Changing a minibinder against a ribonuclease P protein

The target is the ribonuclease P protein component from Verrucomicrobiae.

Target sequence: MNRRADFARVKSTGRAKAGRFLILSTLEDPSLGGIHTGFITTRRIGKAHDRNLVRRRFRSLVQLHGPKFADPKRFLVTIARPGAAAATFAELEADWLKQARRLGLIDRNAPPP

Starting binder, a 67-residue minibinder: SEAREQLKLALEALKAAYETSRKEGDPEEDIKAIKQAIEIYEEVLKNTPDPEEYFDVDFDFDPEAQQ

Backbone model:
């Protein structure tokens, strides 16, 4: 299917929030069966091991918290900002959750897993 | 490349989010955050002739979420 045309149909509902270590961007798309994730790191973040760790942690955050999304039919892209490789998992998680709540993806009353 | 096209789509989404946030009178902090993301994506697309050489782009699906 033409993914470009699909994005054009829903692009007016796109939202993003930038945190300390990451940017969380999302587009609602009712035609999707669930969360379509993307993870982006630049080579400026650090060495290959560091970049792999950051992406693995971002994927873990979506796996851990994605089931709490009120409307999971969307694209969700997490972009690493400078400093993400030096952050602890707990720091990344706090930042990611904050941006997810600001985007309205996660109910503020849902407990973290 | 597929990575470049995925980044272009993300950029278009961010630009739409920027306009929507301005129209709806969202807090200035939110509008600035979206603009910063746009600038990051644009800088990357401008300065990266092959995103796969300068990015690790990993788009993934969770088809099980539609159960």
């Amino acid at each position: 299917m033409n993914r470009r045309a699909d994005f054009a149909r829903v692009k007016s509902t796109g939202r993003a929030k930038a945190g300390r270590f990451l940017i969380l961007s999302t587009l609602e798309d009712p035609s999707l069966g669930g969360i379509h994730t993307g993870f982006i790191t630049t080579r400026r973040i650090g060495k290959a091991h560091d970049r792999n760790l950051v992406r693995r942690r971002f994927r873990s955050l979506v796996q851990l918290h994605g089931p709490k999304f009120a409307d999971p039919k969307r694209f969700l892209v997490t972009i690493a900002r400078p400093g993400a490789a030096a952050a602890t998992f707990a720091e990344l998680e706090a930042d990611w959750l904050k941006q997810a709540r600001r985007l309205g993806l996660i109910d503020r009353n849902a407990p973290p897993p | 490349s597929e990575a470049r096209e995925q980044l272009k789509l993300a950029l278009e989404a961010l630009k739409a989010a920027y306009e929507t946030s301005r129209k709806e009178g969202d807090p200035e902090e939110d509008i600035k955050a979206i603009k910063q993301a746009i600038e990051i994506y644009e800088e990357v697309l401008k300065n990266t002739p092959d995103p796969e050489e300068y990015f690790d782009v990993d788009f993934d699906f969770d088809p099980e979420a539609q159960q």

All structures and binding outcomes here are computed predictions, not measurements.

1. What does Ala17Ile/Gln66Phe do to the binder's interaction with the target? Result: It is predicted to loosen it, so the starting design remains the current lead. Ala17, in the binder's first helix, rests against target Arg15, while Gln66, in the tail, only grazes target Gly34. A branched isoleucine might crowd the first site, but the variant cannot be placed reliably on the target, leaving the cause open.

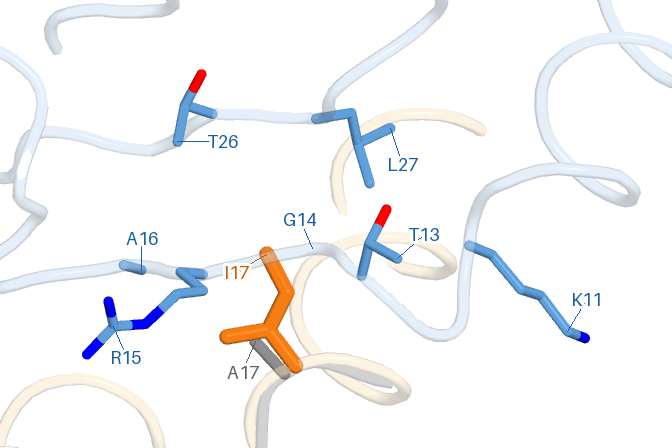
Ala17Ile overlaid on the earlier pose near target Lys11, Arg15 and Ala16, with the old side chain gray, the new one orange and target residues blue. In every panel, a dashed line is a polar contact in that particular model; only those that persist from model to model count as bonds in the text.

2. In what direction, if any, would Leu9Ile/Asp30Phe/Asp56Glu move binding? Result: Downward in the prediction, and the changes are dropped. In the current lead, Leu9 touches target Phe7, and Asp30 forms a salt bridge with target Arg102. Asp56, on the binder's strand, hydrogen-bonds to target Thr41 and pairs with target Arg51 and Arg55. Removing one acid and lengthening another could upset these pairings, though no dependable pose emerges to show it.

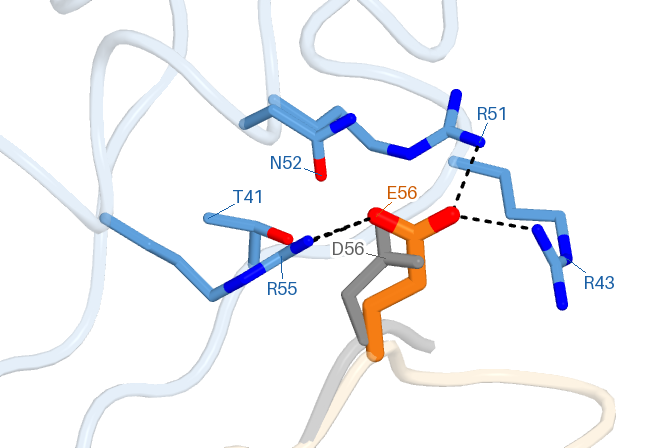
Asp56Glu beside target Thr41, Arg43, Arg51 and Arg55.

3. How does predicted affinity change with Asp30Glu/Glu52Ala/Gln66Asn? Result: It rises, and this variant becomes the current lead. In the second helix, Glu30 keeps the salt bridge to target Arg102 and also lies against target Ala18. Ala52 gives up a backbone hydrogen bond to target Arg43, and Asn66 makes no lasting contact. Glutamate's extra reach is a plausible source of the gain, but it is not tested alone.

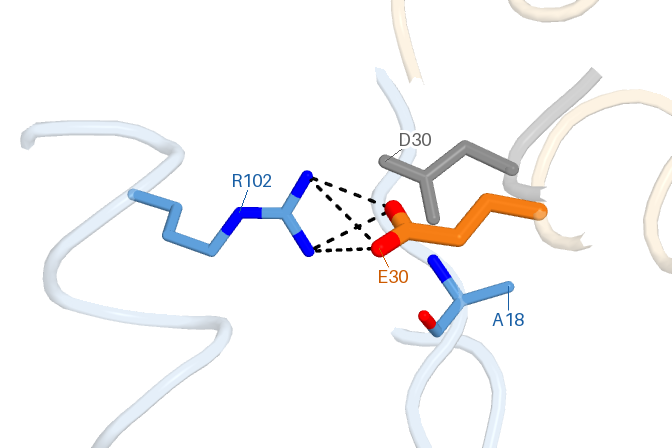
Asp30Glu with target Ala18 and Arg102, the old binder overlaid on the new pose.

4. What does Glu12Leu/Ala13Met do to the interaction? Result: It tightens the modelled interaction greatly, and both changes are carried forward. In the current lead, Ala13 in the first helix has no consistent contact. Met13 reaches target Ser25, Thr26, Leu27, Phe75 and Val77, a largely nonpolar patch that suits a long, flexible side chain. Binder Glu30 also gains a hydrogen bond to the backbone of target Ala18, while binder Leu9 leaves target Phe7. Leu12 makes no regular contact here, so methionine is the likelier contributor, although the two arrive together.

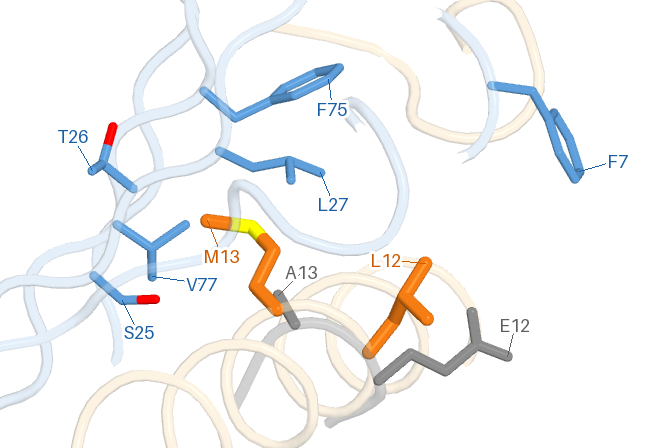
Ala13Met and Glu12Leu among target Phe7, Ser25, Thr26, Leu27, Phe75 and Val77.

5. Which way, if at all, would Tyr54Phe/Gln67Lys move binding? Result: Predicted binding stays about where it is, and the current lead is retained. Loop residue 54 hydrogen-bonds to target Arg43 backbone to backbone, which phenylalanine does just as tyrosine did, so the hydroxyl appears dispensable. At the end of the binder's tail, neither Gln67 nor Lys67 settles against the target.

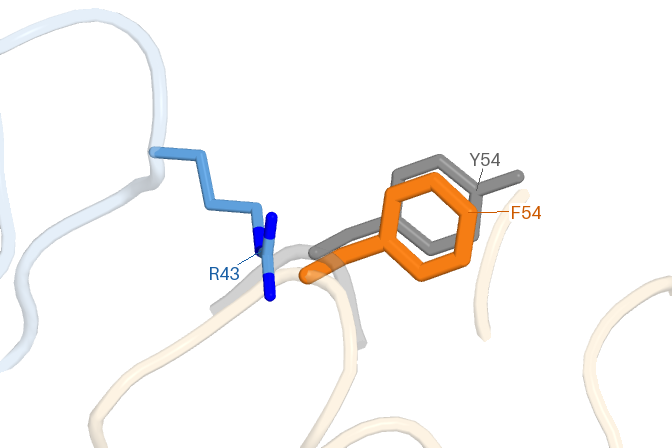
Tyr54Phe next to target Arg43.

6. What happens to predicted affinity with Tyr41His/Phe59Tyr? Result: It falls sharply, and neither change is kept. Tyr41, in the second helix, covers target Ile40 and Ile79, whereas the smaller, more polar histidine only brushes Ile40. On the strand, Tyr59 retains phenylalanine's contacts with target Gly38 and Val77 but loses Ile40. Binder Asp60 also loses its salt bridge to target Arg59. Both changes bring polar atoms to a hydrophobic surface, which probably outweighs the new packing of binder Leu12 on target Lys11 and binder Phe55 on target Ile40.

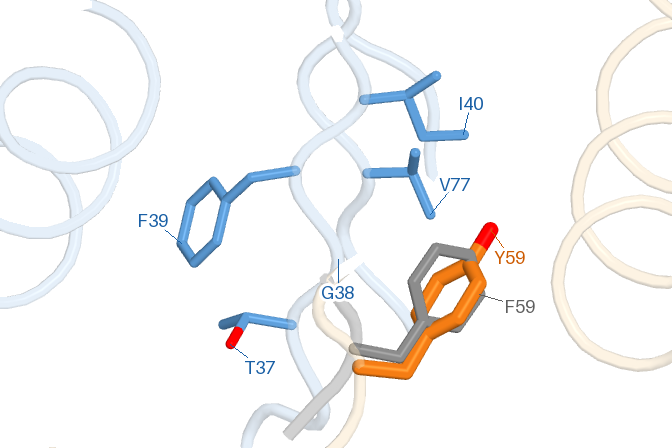
Phe59Tyr near target Gly38, Ile40 and Val77.

7. What does Leu7Phe/Tyr54Leu do to the interaction? Result: The model has it loosening, so the current lead stands. Residue 7, in the first helix, only skims target Ile40 as either leucine or phenylalanine, and Leu54 preserves the backbone bond to target Arg43. Binder Glu30 loses its hydrogen bond to target Ala18, but the contacts at the changed positions do not explain the decline.

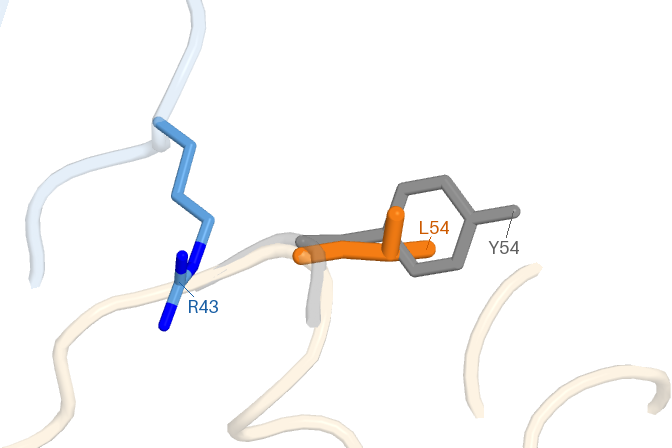
Tyr54Leu next to target Arg43.

8. In what direction, if any, would Leu7Arg/Leu9Phe/Glu30Lys move binding? Result: Steeply downward in the prediction, and the variant is set aside. In the current lead, Leu7 lies near target Ile40, Leu9 touches target Phe75, and Glu30 engages target Ala18 and Arg102. Lysine would put a positive charge where an acid faces that arginine, and Arg7 adds another near a hydrophobic surface. Repulsion is a reasonable guess, but the model finds no trustworthy arrangement for the complex.

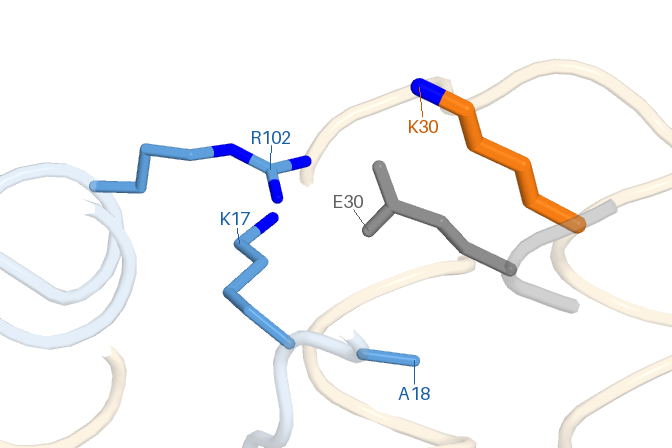
Glu30Lys overlaid on the earlier pose, with target Lys17, Ala18 and Arg102.

9. How does predicted affinity respond to Leu7Phe/Val57Phe/Asn66Gln? Result: It falls, and the changes are discarded. On the strand, Phe57 meets target Ile40 as valine did, gaining no new partner for its bulk. Phe7 has no persistent contact, and residue 66 trades a faint touch on target Phe75 for one on target Ile35. As in variant 7, which shares Leu7Phe, binder Glu30 loses its hydrogen bond to target Ala18. That casts suspicion on Phe7 without isolating it.

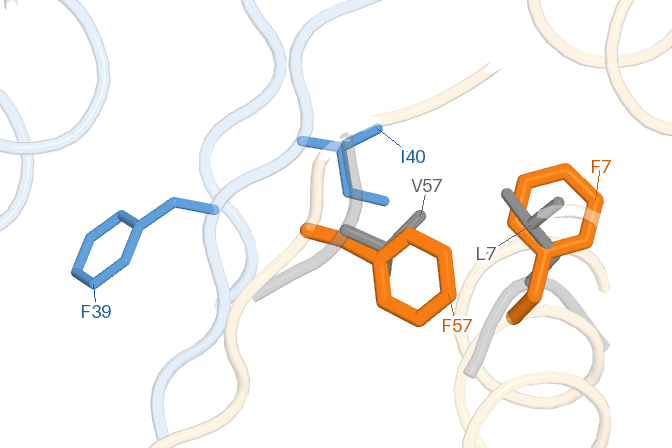
Val57Phe and Leu7Phe near target Phe39 and Ile40.

10. What does Glu30Gln/Glu53Ile do to the interaction? Result: Nothing notable; the predicted interaction holds, and the current lead stays. Gln30 keeps the packing and hydrogen bond with target Ala18 but loses the salt bridge to target Arg102, suggesting that reach and hydrogen bonding may matter more here than charge. Loop residue 53 loses its backbone bond to target Arg43, which gains a salt bridge with binder Asp56. Binder Asp60 gives up a hydrogen bond to target Thr37 and its pairing with target Arg59.

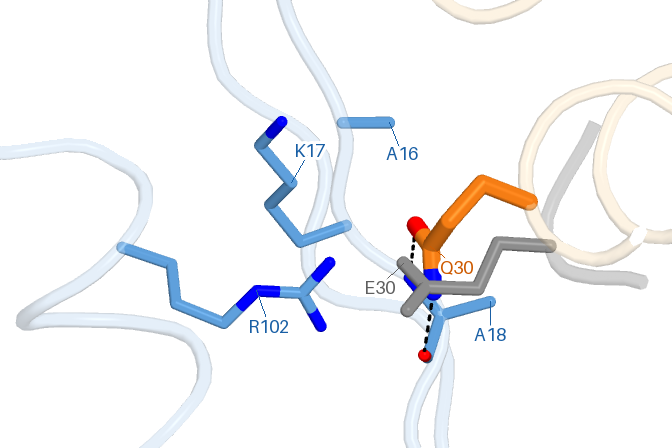
Glu30Gln beside target Ala18 and Arg102.

11. In what direction, if any, would Val57Leu move binding? Result: Upward in the prediction, making this variant the current lead. Leucine lies against target Ile40 as valine did, and binder Phe55 now joins it there, although binder Glu53 loses its backbone bond to target Arg43. The gain belongs to this single change. Leucine probably fills the space around Ile40 more snugly than valine, without the rigid ring of the phenylalanine in variant 9.

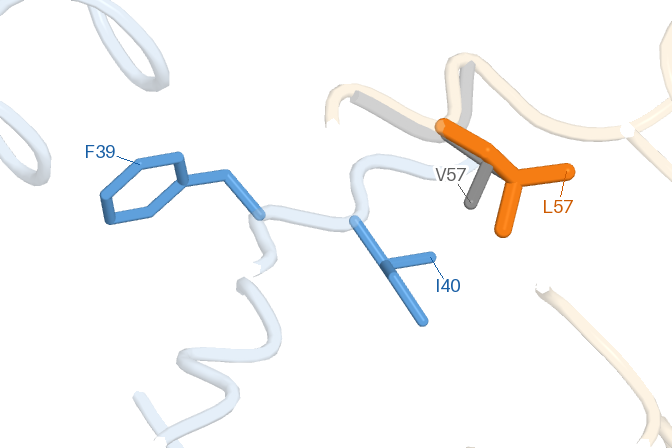
Val57Leu beside target Phe39 and Ile40.

12. What change in predicted affinity follows from Leu9Lys/Ala10Lys/Asp56Asn? Result: It drops a long way, and the current lead is kept. The two lysines replace first-helix residues that touch target Phe75 and graze target Ile40, respectively. Asparagine removes the charge with which Asp56 pairs with target Arg43, Arg51 and Arg55. All three changes make the binder more positive against an arginine-rich target, a likely penalty, though the pose is too uncertain to apportion blame.

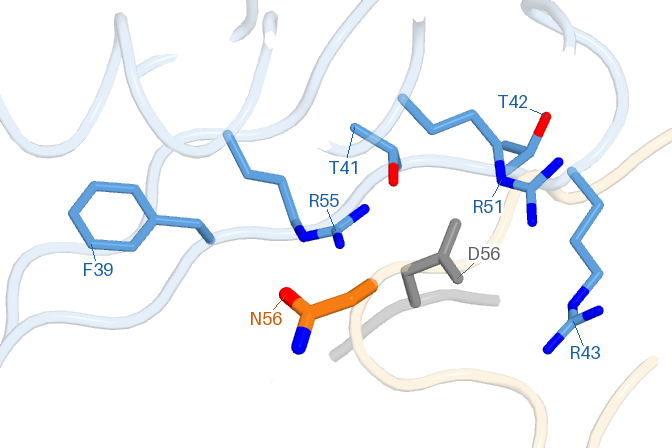
Asp56Asn overlaid on the earlier pose, among target Thr41, Arg43, Arg51 and Arg55.

13. What does Ala52Ser/Asp58Pro do to the interaction? Result: It is predicted to loosen it severely, and both changes are dropped. Asp58 pairs backbone to backbone with target Phe39 and forms a salt bridge with target Arg59. Proline, having neither a backbone NH nor a charge, loses both and probably disrupts the pairing of the two strands. Ser52 also lacks the backbone bond to target Arg43 that Ala52 makes in the current lead, and binder Thr20 and Asp26 lose their packing on target Arg15 and Lys17.

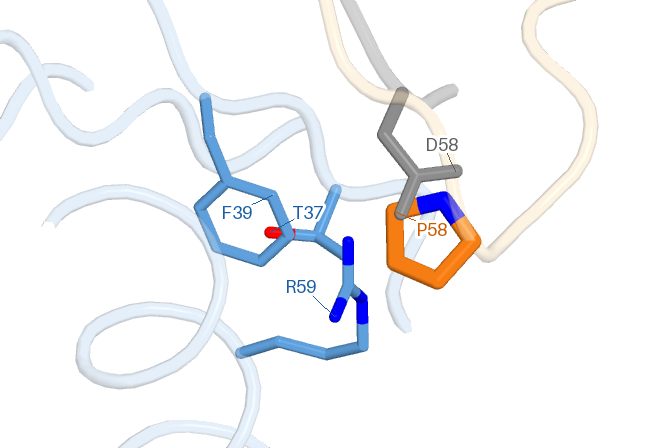
Asp58Pro with target Thr37, Phe39 and Arg59, the old binder overlaid on the new pose.

14. Which way, if at all, would Ala16Leu/Asp58Glu move binding? Result: Neither way to speak of in the prediction, so the current lead remains. Glu58 preserves the backbone pairing with target Phe39 and the salt bridge to target Arg59, and it also reaches target Arg55. In the first helix, Leu16 exchanges alanine's contact with target Lys11 for one with target Leu27. Both seem tolerated, although opposing effects could be cancelling.

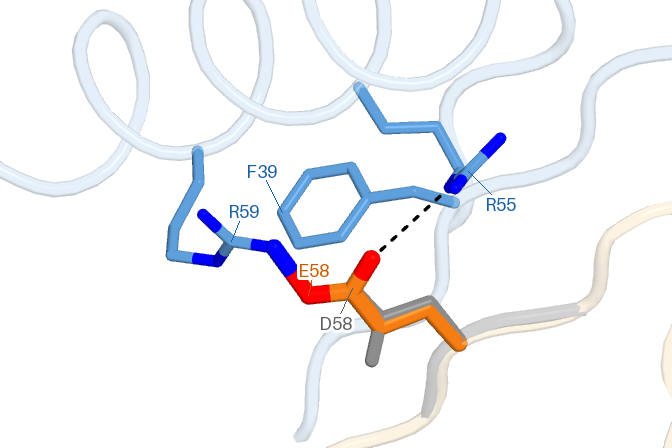
Asp58Glu with target Phe39, Arg55 and Arg59.

15. How does predicted affinity change with Asp26Thr/Phe55Lys/Asp60Glu? Result: It falls heavily, and the variant is not pursued. Thr26, in the loop between the helices, loses aspartate's salt bridge to target Lys17. Lys55 abandons phenylalanine's packing on target Ile40 and Thr42. Glu60 replaces several hydrogen bonds to target Thr37 with a backbone bond to target Gly38 and a salt bridge to target Arg59. The binder shifts on the target, and its new contacts apparently fail to make up for these losses.

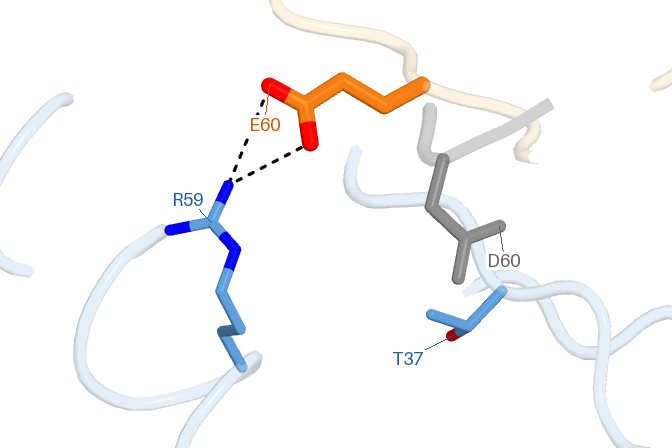
Asp60Glu with target Thr37 and Arg59, the old binder overlaid on the new pose.

16. What does Glu53Arg/Phe59Tyr/Phe61Ile do to the interaction? Result: It loosens the computed interaction, leaving the current lead in place. Tyr59 again loses target Ile40, as in variant 6. Just beyond the strand, Phe61 spreads across target His36, Thr37 and Phe75, but the smaller isoleucine holds none of them. Arg53 gains a backbone bond to target Arg43 as binder Ala52 loses one. Reduced aromatic packing is the likeliest explanation.

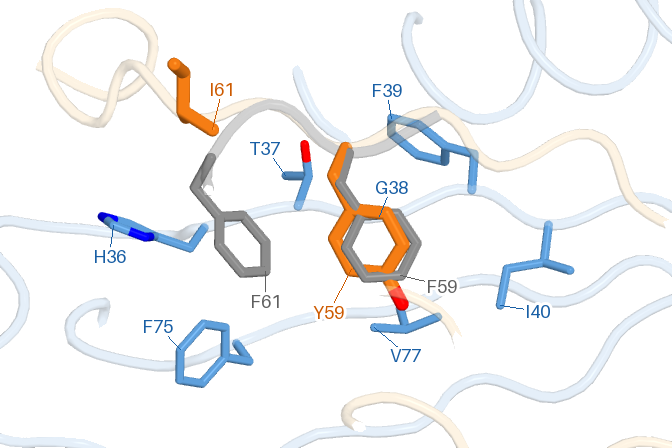
Phe59Tyr and Phe61Ile near target His36, Thr37, Ile40, Phe75 and Val77.

17. In what direction, if any, would Ala52Leu/Asp56Gln/Phe59His move binding? Result: Far downward in the prediction, and the changes are not kept. Leu52 loses the backbone bond to target Arg43. Neutral Gln56 hydrogen-bonds to target Arg55 but forfeits all of aspartate's salt bridges, and its backbone pairs with target Phe39 instead of Thr41. His59 bonds to the backbone of target Thr37 and loses phenylalanine's hydrophobic contacts. The binder moves, and the new partners suggest that its strand has slipped out of register.

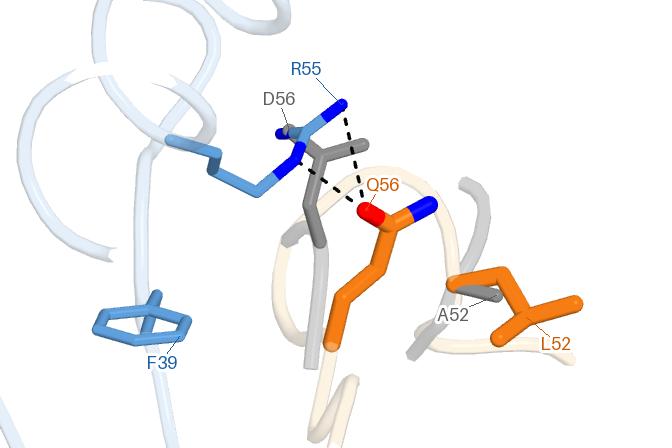
Asp56Gln and Ala52Leu with target Phe39 and Arg55, the old binder overlaid on the new pose.

The best design overall is variant 11, which carries Glu12Leu/Ala13Met/Asp30Glu/Glu52Ala/Val57Leu/Gln66Asn. Its interface is modelled with confidence, and it is predicted to bind far better than the starting design.

Final sequence: SEAREQLKLALLMLKAAYETSRKEGDPEEEIKAIKQAIEIYEEVLKNTPDPAEYFDLDFDFDPEANQ

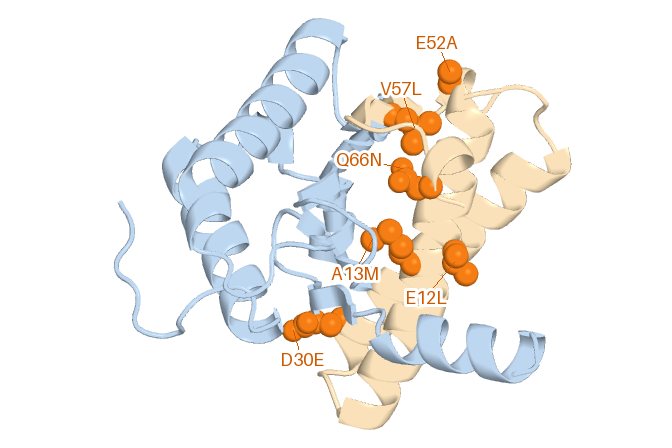
The whole final complex, with the target pale blue, the binder pale orange and side chains that differ from the start as orange spheres.

The predictions favor a binder strand that pairs with the target's backbone, binder positions 54, 56, 58 and 60 meeting target Arg43, Thr41, Phe39 and Thr37. Acids suit this edge: aspartate at 56 for the arginine cluster, aspartate or glutamate at 58, and aspartate at 60. Between them, the favored side chains are hydrophobic, with Phe55, Leu57 and Phe59 gathering around target Ile40 and Phe61 covering target His36, Thr37 and Phe75.

In the helices, the predictions favor methionine at binder position 13 for the patch around target Leu27, Phe75 and Val77, tyrosine at 41 against target Ile40, and glutamate or glutamine at 30 to reach target Ala18. In the loop between the helices, Asp26 complements target Lys17.

Most changes are tested in groups, so the cautions are inferences. The predictions argue against proline in the strand, replacing Asp56, more polar rings at 41 or 59, phenylalanine at 7, and positive charges in place of the hydrophobic or acidic residues that face this arginine-rich target.